The target was an acyl carrier protein from Pectobacteriaceae, a member of the family of small proteins that carry growing acyl chains during biosynthesis. The binder was a nanobody, numbered sequentially along its chain rather than by an antibody scheme.

Target sequence: MDMHNTNIIDIIHDVTGLKVDNIDAELSVVGVDSVGLLDVIFKIEEDMGIEFSADELSIENFFSVRKICQVVTFAKERNNN

Starting nanobody: QVQLQESGGGLVQAGGSLRLSCAASGSILSFAQAGWYRQAPGKEREFVAAIDLLGITEYADSVKGRFTISRDNAKNTVYLQMNSLKPEDTAVYYCAVREKRPGGTIYWGQGTQVTVSS

The predicted pose of the binder on its target:
């Protein structure tokens, strides 16, 4: 399991109260609404010290825990070079 | 404290088009949503359109199919393309942004007048 998967799952739980056990599940089906998803994104930026770029801020990058982990990894590499 | 400056308002004949612009003094991606509201004389300010930081749009029923919200993140600018304008669209149009938190503060522009003549 990617280290980011665990962190992202914890953030979703802290923000929404929902537990995600399938990293490929669409978060809207899990019960994360659009406001909740925005709050998750803000918490990720705060906790991980990153700022997503406009290109990274697209709905397809935040459909699931797996997608979020991928965009976080990309954003961290961009911020840390 | 963000500053919002609207432009593009004016007088237009019914059936015409206008494009409103809202320039922000900082990044619009710092906010959960950016959007447009309008207020006709003697009426409450009403929602027109919004775009969130993921690019998801929302429209009031009265403007769906006629108005399009968009943004240019590099210019920190939000646009409202208004087509097929009707006299009932006459109002002061306000740009607004909402902070990235539940119940977040809404910051307002000063407004731009749109007048649609028959």
């Amino acid at each position: 399991m990617d280290m980011h998967n665990t962190n992202i799952i914890d953030i979703i739980h802290d923000v929404t109260g929902l537990k995600v056990d399938n990293i490929d599940a669409e978060l809207s089906v899990v019960g994360v609404d659009s406001v909740g998803l925005l709050d998750v994104i803000f918490k990720i930026e705060e906790d991980m010290g990153i700022e997503f770029s406009a290109d990274e801020l697209s709905i397809e990058n935040f459909f699931s825990v797996r997608k979020i982990c991928q965009v976080v990894t990309f954003a961290k590499e961009r911020n840390n070079n | 404290q963000v500053q919002l400056q609207e432009s593009g308002g004016g007088l237009v004949q019914a059936g015409g088009s206008l494009r409103l612009s809202c320039a922000a003094s900082g990044s619009i991606l710092s906010f959960a949503q950016a959007g447009w509201y309008r207020q006709a004389p003697g009426k409450e300010r009403e929602f027109v359109a919004a775009i969130d930081l993921l690019g998801i749009t929302e429209y009031a029923d009265s403007v769906k199919g006629r108005f399009t919200i968009s943004r240019d993140n590099a210019k920190n600018t939000v646009y409202l393309q208004m087509n097929s304008l009707k006299p009932e669209d006459t109002a002061v149009y306000y740009c607004a942004v909402r902070e990235k938190r539940p119940g977040g503060t809404i910051y307002w522009g000063q407004g731009t007048q749109v007048t649609v003549s028959s």

The site comprised a helical stretch of the target from Val35 to Glu45 and a region of loops and short helices from Phe52 to Phe62. All structures and binding effects described here were predicted by computation, and none was measured.

## Variant 1

L29T/A32R/D52N may render the binder far more potent at binding the target than the starting design, which had no reliably modelled binding mode. In CDR1, Thr29 packed against target Ala54 and Leu57, while Arg32 lay against target Leu38 and formed a salt bridge with Asp39. Asn52 in CDR2 also met target Leu38. Adding a positive charge and removing a negative one plausibly suited this acidic protein, although the individual contributions were not separated. This variant became the running best.

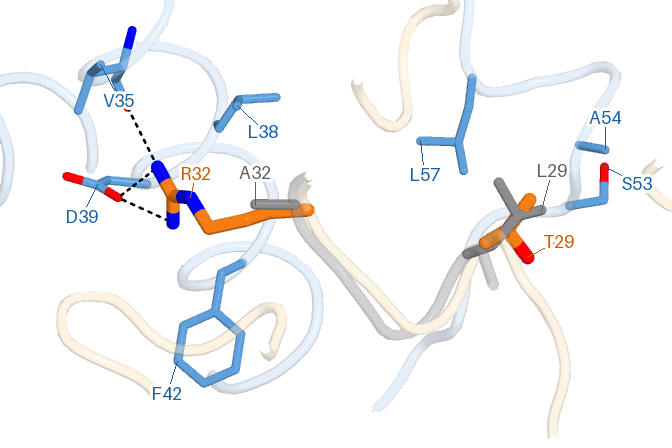
L29T and A32R near target Leu38, Asp39, Ala54 and Leu57, with old side chains in gray, new ones in orange and target residues in blue. Throughout, dashed lines are the polar contacts of just the one model drawn; the description keeps to bonds found in a majority of the models.

## Variant 2

For the binder carrying S30R/Q33E, the predicted association with the target was favored over the running best. Ser30 had grazed target Glu51, but neither new CDR1 residue made a lasting contact, so the contacts did not explain the gain. Both substitutions were carried forward.

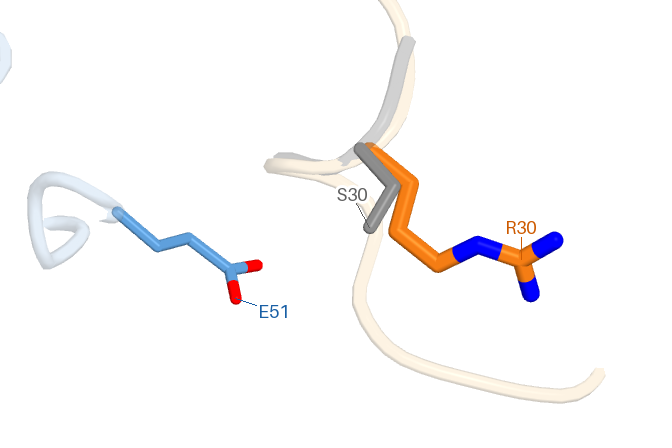
S30R beside target Glu51.

## Variant 3

The L53F/L54A/R101Q variant's predicted affinity decreased sharply, and no dependable complex emerged. In the running best, Leu53 of CDR2 touched target Leu38 and Leu57, and Arg101 of CDR3 rested on target Phe42. The binder's Leu54 lay among target Leu37, Leu38, Ile41, Leu57, Ser58 and Phe62, a largely hydrophobic patch that alanine was probably too small to fill. The variant was discarded.

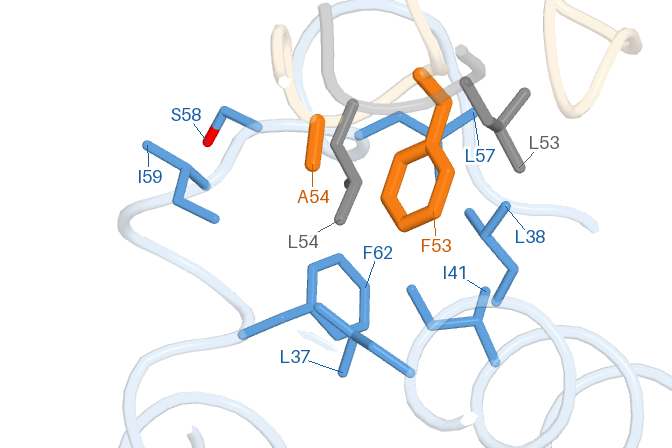
L54A and L53F with target Leu37, Leu38, Ile41, Leu57 and Phe62.

## Variant 4

L54F/R101S may make the binder much less potent than the running best and was not retained. Phe54 stayed in the hydrophobic patch but traded target Leu57 for Ile59, and the binder's Asn52 lost target Leu38. Ser101 still touched target Phe42. The bulkier ring may have shifted CDR2, or serine may have covered Phe42 less well than arginine.

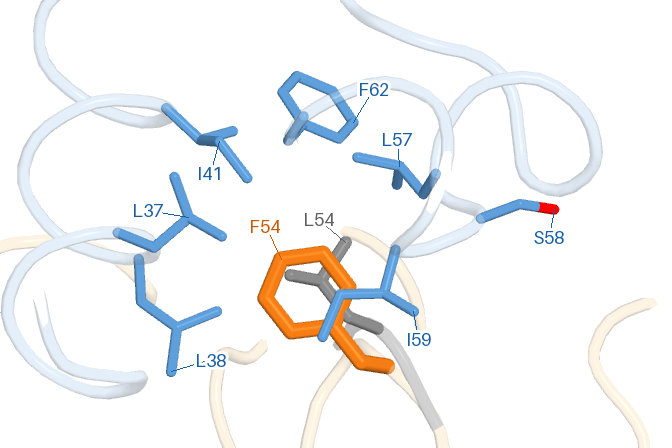
L54F among target Leu37, Ile41, Leu57, Ile59 and Phe62.

## Variant 5

With N52S/R101D/P102K, the modelled association was strongly disfavored, and the running best stood. Ser52 only brushed target Leu38. Asp101 and Lys102 made no stable contacts, whereas Arg101 had packed against target Phe42 and Pro102 against Asp39 and Phe42. The binder's Arg32 and Leu53 now reached Phe42, apparently without making up for the loss of CDR3 packing.

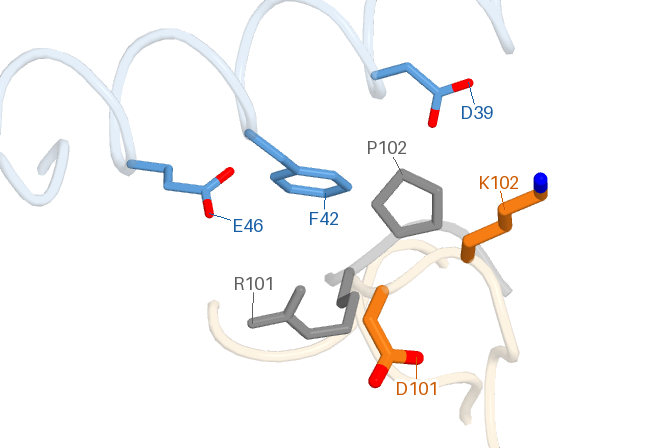
P102K and R101D near target Asp39, Phe42 and Glu46.

## Variant 6

The I28L/E58D/R98Q variant's computed affinity increased, and it became the running best. These positions, one in each CDR, had no persistent target contact before or after, and the binder's Leu54 lost its contact with target Leu38. The contacts therefore did not account for the improvement, which may have involved loop conformation.

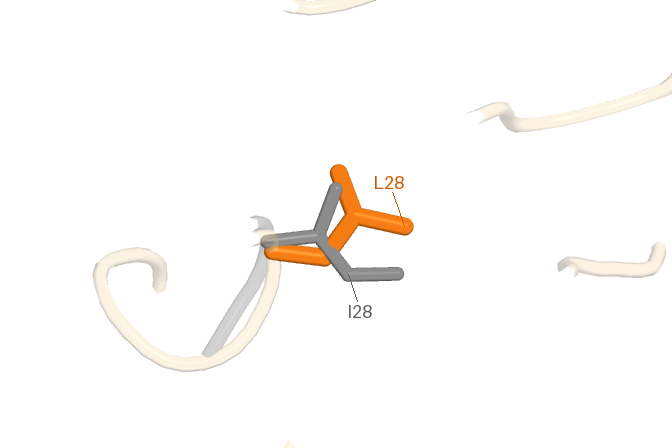
I28L, with no target residue close enough to be drawn.

## Variant 7

R32A/E33Q/K100R may leave the binder far less potent than the running best and was set aside. Ala32 lost the salt bridge to target Asp39 and scarcely reached Leu38, while position 33 remained out of contact. Like Lys100 before it, Arg100 in CDR3 touched target Phe42 and paired with Glu45, though it no longer packed against that glutamate. The binder's Arg101 lost target Phe42, and Pro102 lost Asp39. Keeping the charge at position 100 was thus not enough to preserve the interface.

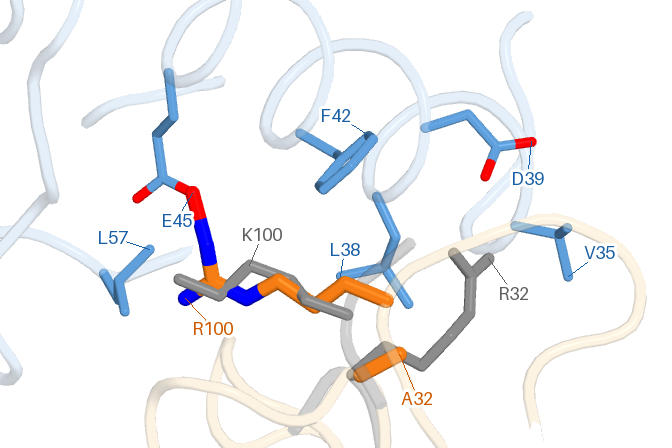
K100R and R32A with target Leu38, Asp39, Phe42 and Glu45.

## Variant 8

For T29D/R32L/R101G, the predicted association was heavily disfavored, with no credible binding mode, and the variant was dropped. It removed the arginines that had engaged target Asp39 and Phe42. It also put a carboxylate where Thr29 had met the nonpolar target residues Ala54 and Leu57, probably a poor setting for a charge.

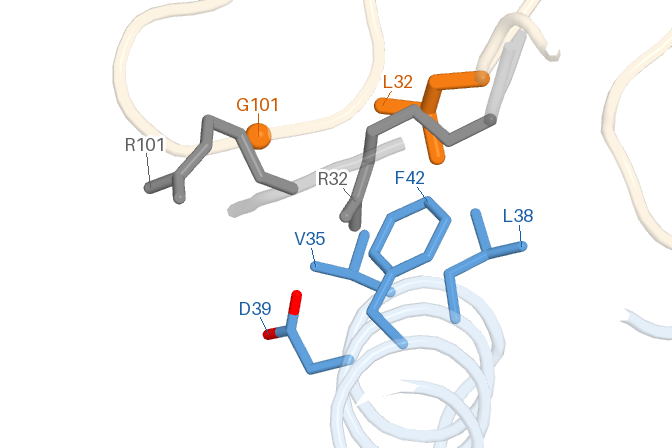
R32L and R101G near target Val35, Leu38, Asp39 and Phe42.

## Variant 9

The T29L/R32P/A34T variant's modelled affinity fell steeply, so the running best was kept. Leu29 held target Ala54 but not Leu57, Pro32 touched target Phe42 in place of Leu38 and Asp39, and position 34 stayed out of contact. The binder's Leu54 regained target Leu38, but Arg101 and Pro102 lost their packing. As in variant 7, replacing Arg32 coincided with a loosened CDR3, suggesting that the two loops depended on each other.

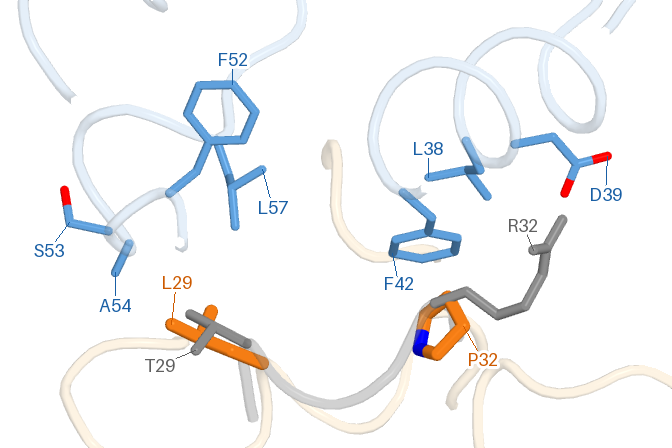
T29L and R32P with target Leu38, Asp39, Phe42, Ala54 and Leu57.

## Variant 10

R32H/L53M/L54Y may render the binder much less potent than the running best; it gave no trustworthy complex and was rejected. Histidine is shorter than arginine and mostly neutral, making it an unlikely partner for target Asp39. Tyrosine at position 54 may also have been too large and polar for the hydrophobic patch, while the effect of methionine could not be distinguished.

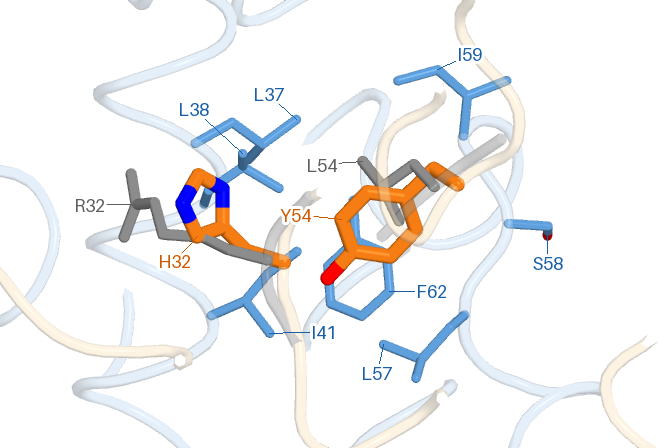
L54Y and R32H laid onto the earlier design's pose, near target Leu37, Leu38, Ile41, Leu57 and Phe62.

## Variant 11

For the binder carrying R32Q/L54A, the computed association was strongly disfavored, again without a reliable placement, and neither substitution was kept. Glutamine lacks the charge that paired with target Asp39, and alanine offers little surface to target Leu37, Ile41 and Phe62. Either loss could have been responsible.

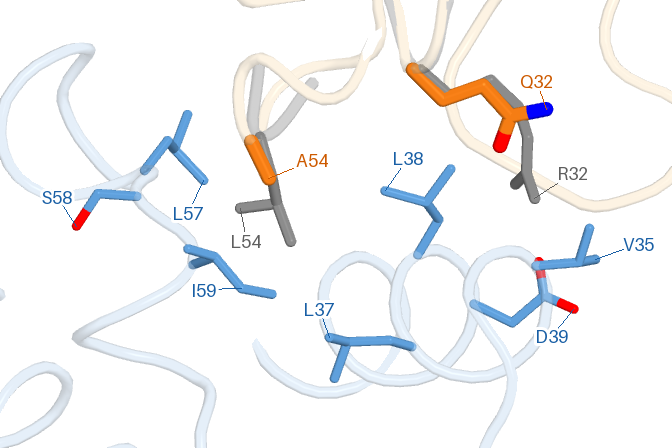
L54A and R32Q laid onto the earlier design's pose, near target Leu37, Leu38, Asp39 and Leu57.

## Variant 12

The N52Y/L53I/L54I variant's predicted affinity decreased, though less severely, and it was not adopted. Tyr52 kept the contact with target Leu38, while Ile53 lost it and held only Leu57. Ile54 lost target Ile41 but gained a backbone-to-backbone hydrogen bond with Ile59. Isoleucine preserved size and hydrophobicity, perhaps limiting the damage, but its branching nearer the backbone appeared to fit less well.

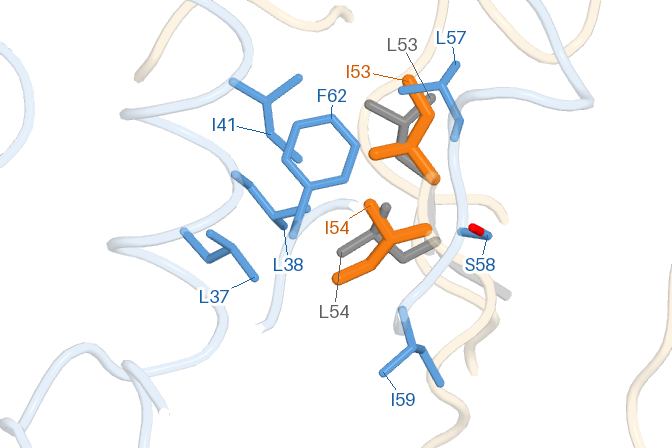
L54I and L53I with target Leu37, Leu38, Ile41, Leu57 and Ile59.

## Variant 13

L53G/R101N may make the binder far less potent than the running best, which remained in place. No convincing complex was obtained. Glycine removed the side chain that had covered target Leu38 and Leu57, and asparagine probably offered target Phe42 less packing surface than arginine.

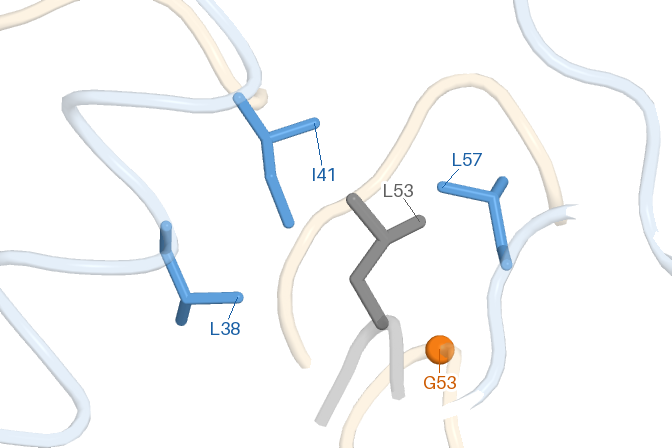
L53G laid onto the earlier design's pose, beside target Leu38, Ile41 and Leu57.

## Variant 14

With T29I/K100S, the predicted association was greatly disfavored, and the variant was discarded. Ile29 lost target Ala54 and Leu57, and Ser100 kept target Phe42 but lost the salt bridge to Glu45. The binder's Arg30 now paired with target Glu45 and Glu51, and Arg32 reached Phe42, while Arg101 lost Phe42 and Pro102 lost Asp39. The new salt bridges apparently did not compensate for the lost contacts.

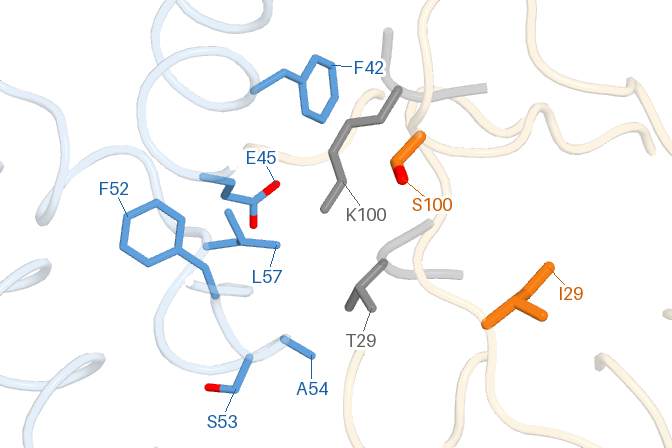
K100S and T29I with target Phe42, Glu45, Ala54 and Leu57.

## Variant 15

The L54F/I56L/P102E variant's computed affinity dropped sharply, leaving no well-defined complex, and it was not carried forward. Phenylalanine again added bulk at position 54, and leucine reshaped the CDR2 residue that had packed against target Ile59. Glutamate replaced a proline lying against target Asp39 and Phe42, where like charges may have repelled.

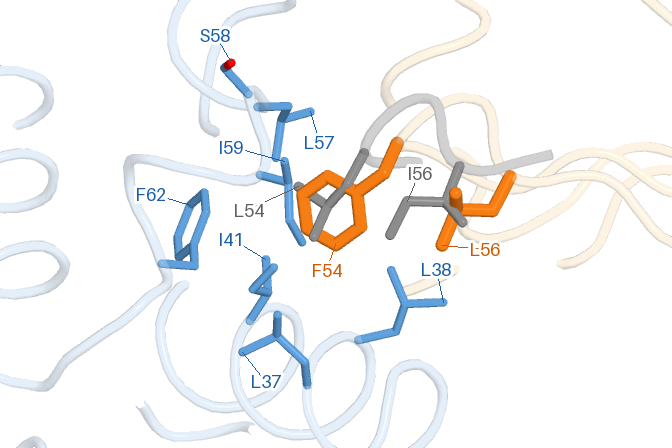
L54F and I56L near target Leu37, Ile41, Leu57, Ile59 and Phe62.

## Variant 16

R32H/R101N may render the binder far less potent than the running best; it could not be placed reliably and was rejected. With CDR2 unchanged, the result suggested that at least one of the two arginines, facing target Asp39 and Phe42 respectively, was important to the interface.

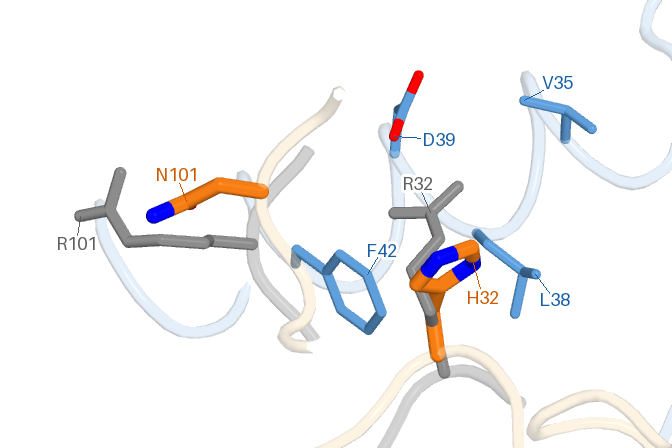
R32H and R101N near target Val35, Leu38, Asp39 and Phe42.

## Variant 17

For R32G/I56P/P102L, the modelled association was strongly disfavored, and the running best was retained. Gly32 lost the salt bridge and only grazed target Leu38 and Phe42, Pro56 lost target Ile59, and Leu102 merely brushed target Asp39. The binder's Leu54 regained target Leu38, but Arg101 lost Phe42 and framework Asn73 lost target Ala54. The losses thus extended across all three loops.

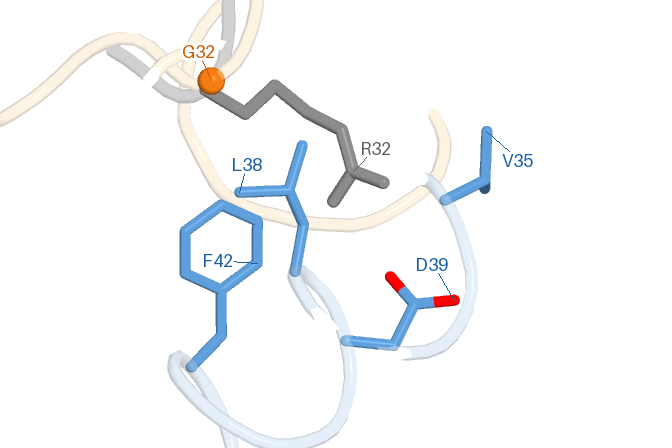
R32G with target Val35, Leu38, Asp39 and Phe42.

## The best design

Variant 6 was the best overall, with a confidently modelled interface and far stronger predicted binding than the start. It carried I28L/L29T/S30R/A32R/Q33E/D52N/E58D/R98Q.

Final sequence: QVQLQESGGGLVQAGGSLRLSCAASGSLTRFREAGWYRQAPGKEREFVAAINLLGITDYADSVKGRFTISRDNAKNTVYLQMNSLKPEDTAVYYCAVQEKRPGGTIYWGQGTQVTVSS

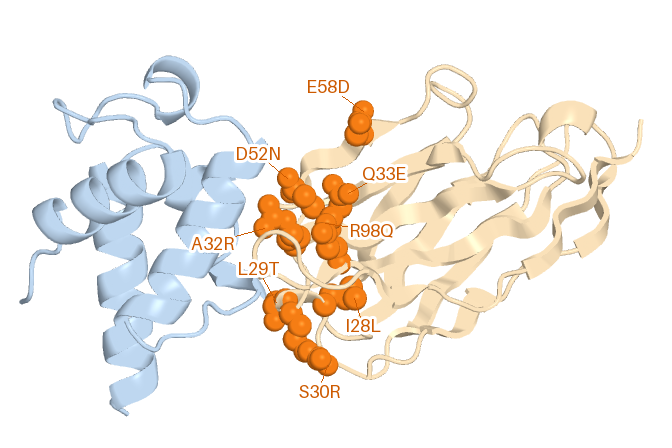
The final complex, with the target in pale blue, the binder in pale orange and side chains that differ from the start as orange spheres.

## What the predictions favored

The predictions favored hydrophobic packing supported by two salt bridges, although no substitution was tested alone. In CDR2, leucine suited position 54, against target Leu37, Ile41, Leu57, Ser58 and Phe62, and position 53, against target Leu38 and Leu57. The binder's Asn52 and Ile56 extended this surface to target Leu38 and Ile59, while the compact Thr29 and framework Asn73 met target Ala54. The target's acidic Asp39 and Glu45 called for long, positive side chains, supplied by Arg32 and Lys100. Lys100, the long Arg101 and the rigid Pro102 together covered target Phe42.

The changes to avoid, judging from the combinations predicted to bind worse, were replacing Arg32, shortening Arg101 or Lys100, and giving up Pro102. The same applied to tiny or aromatic residues at binder positions 53 and 54, larger aliphatic residues at 29, and acidic residues at 29, 101 or 102.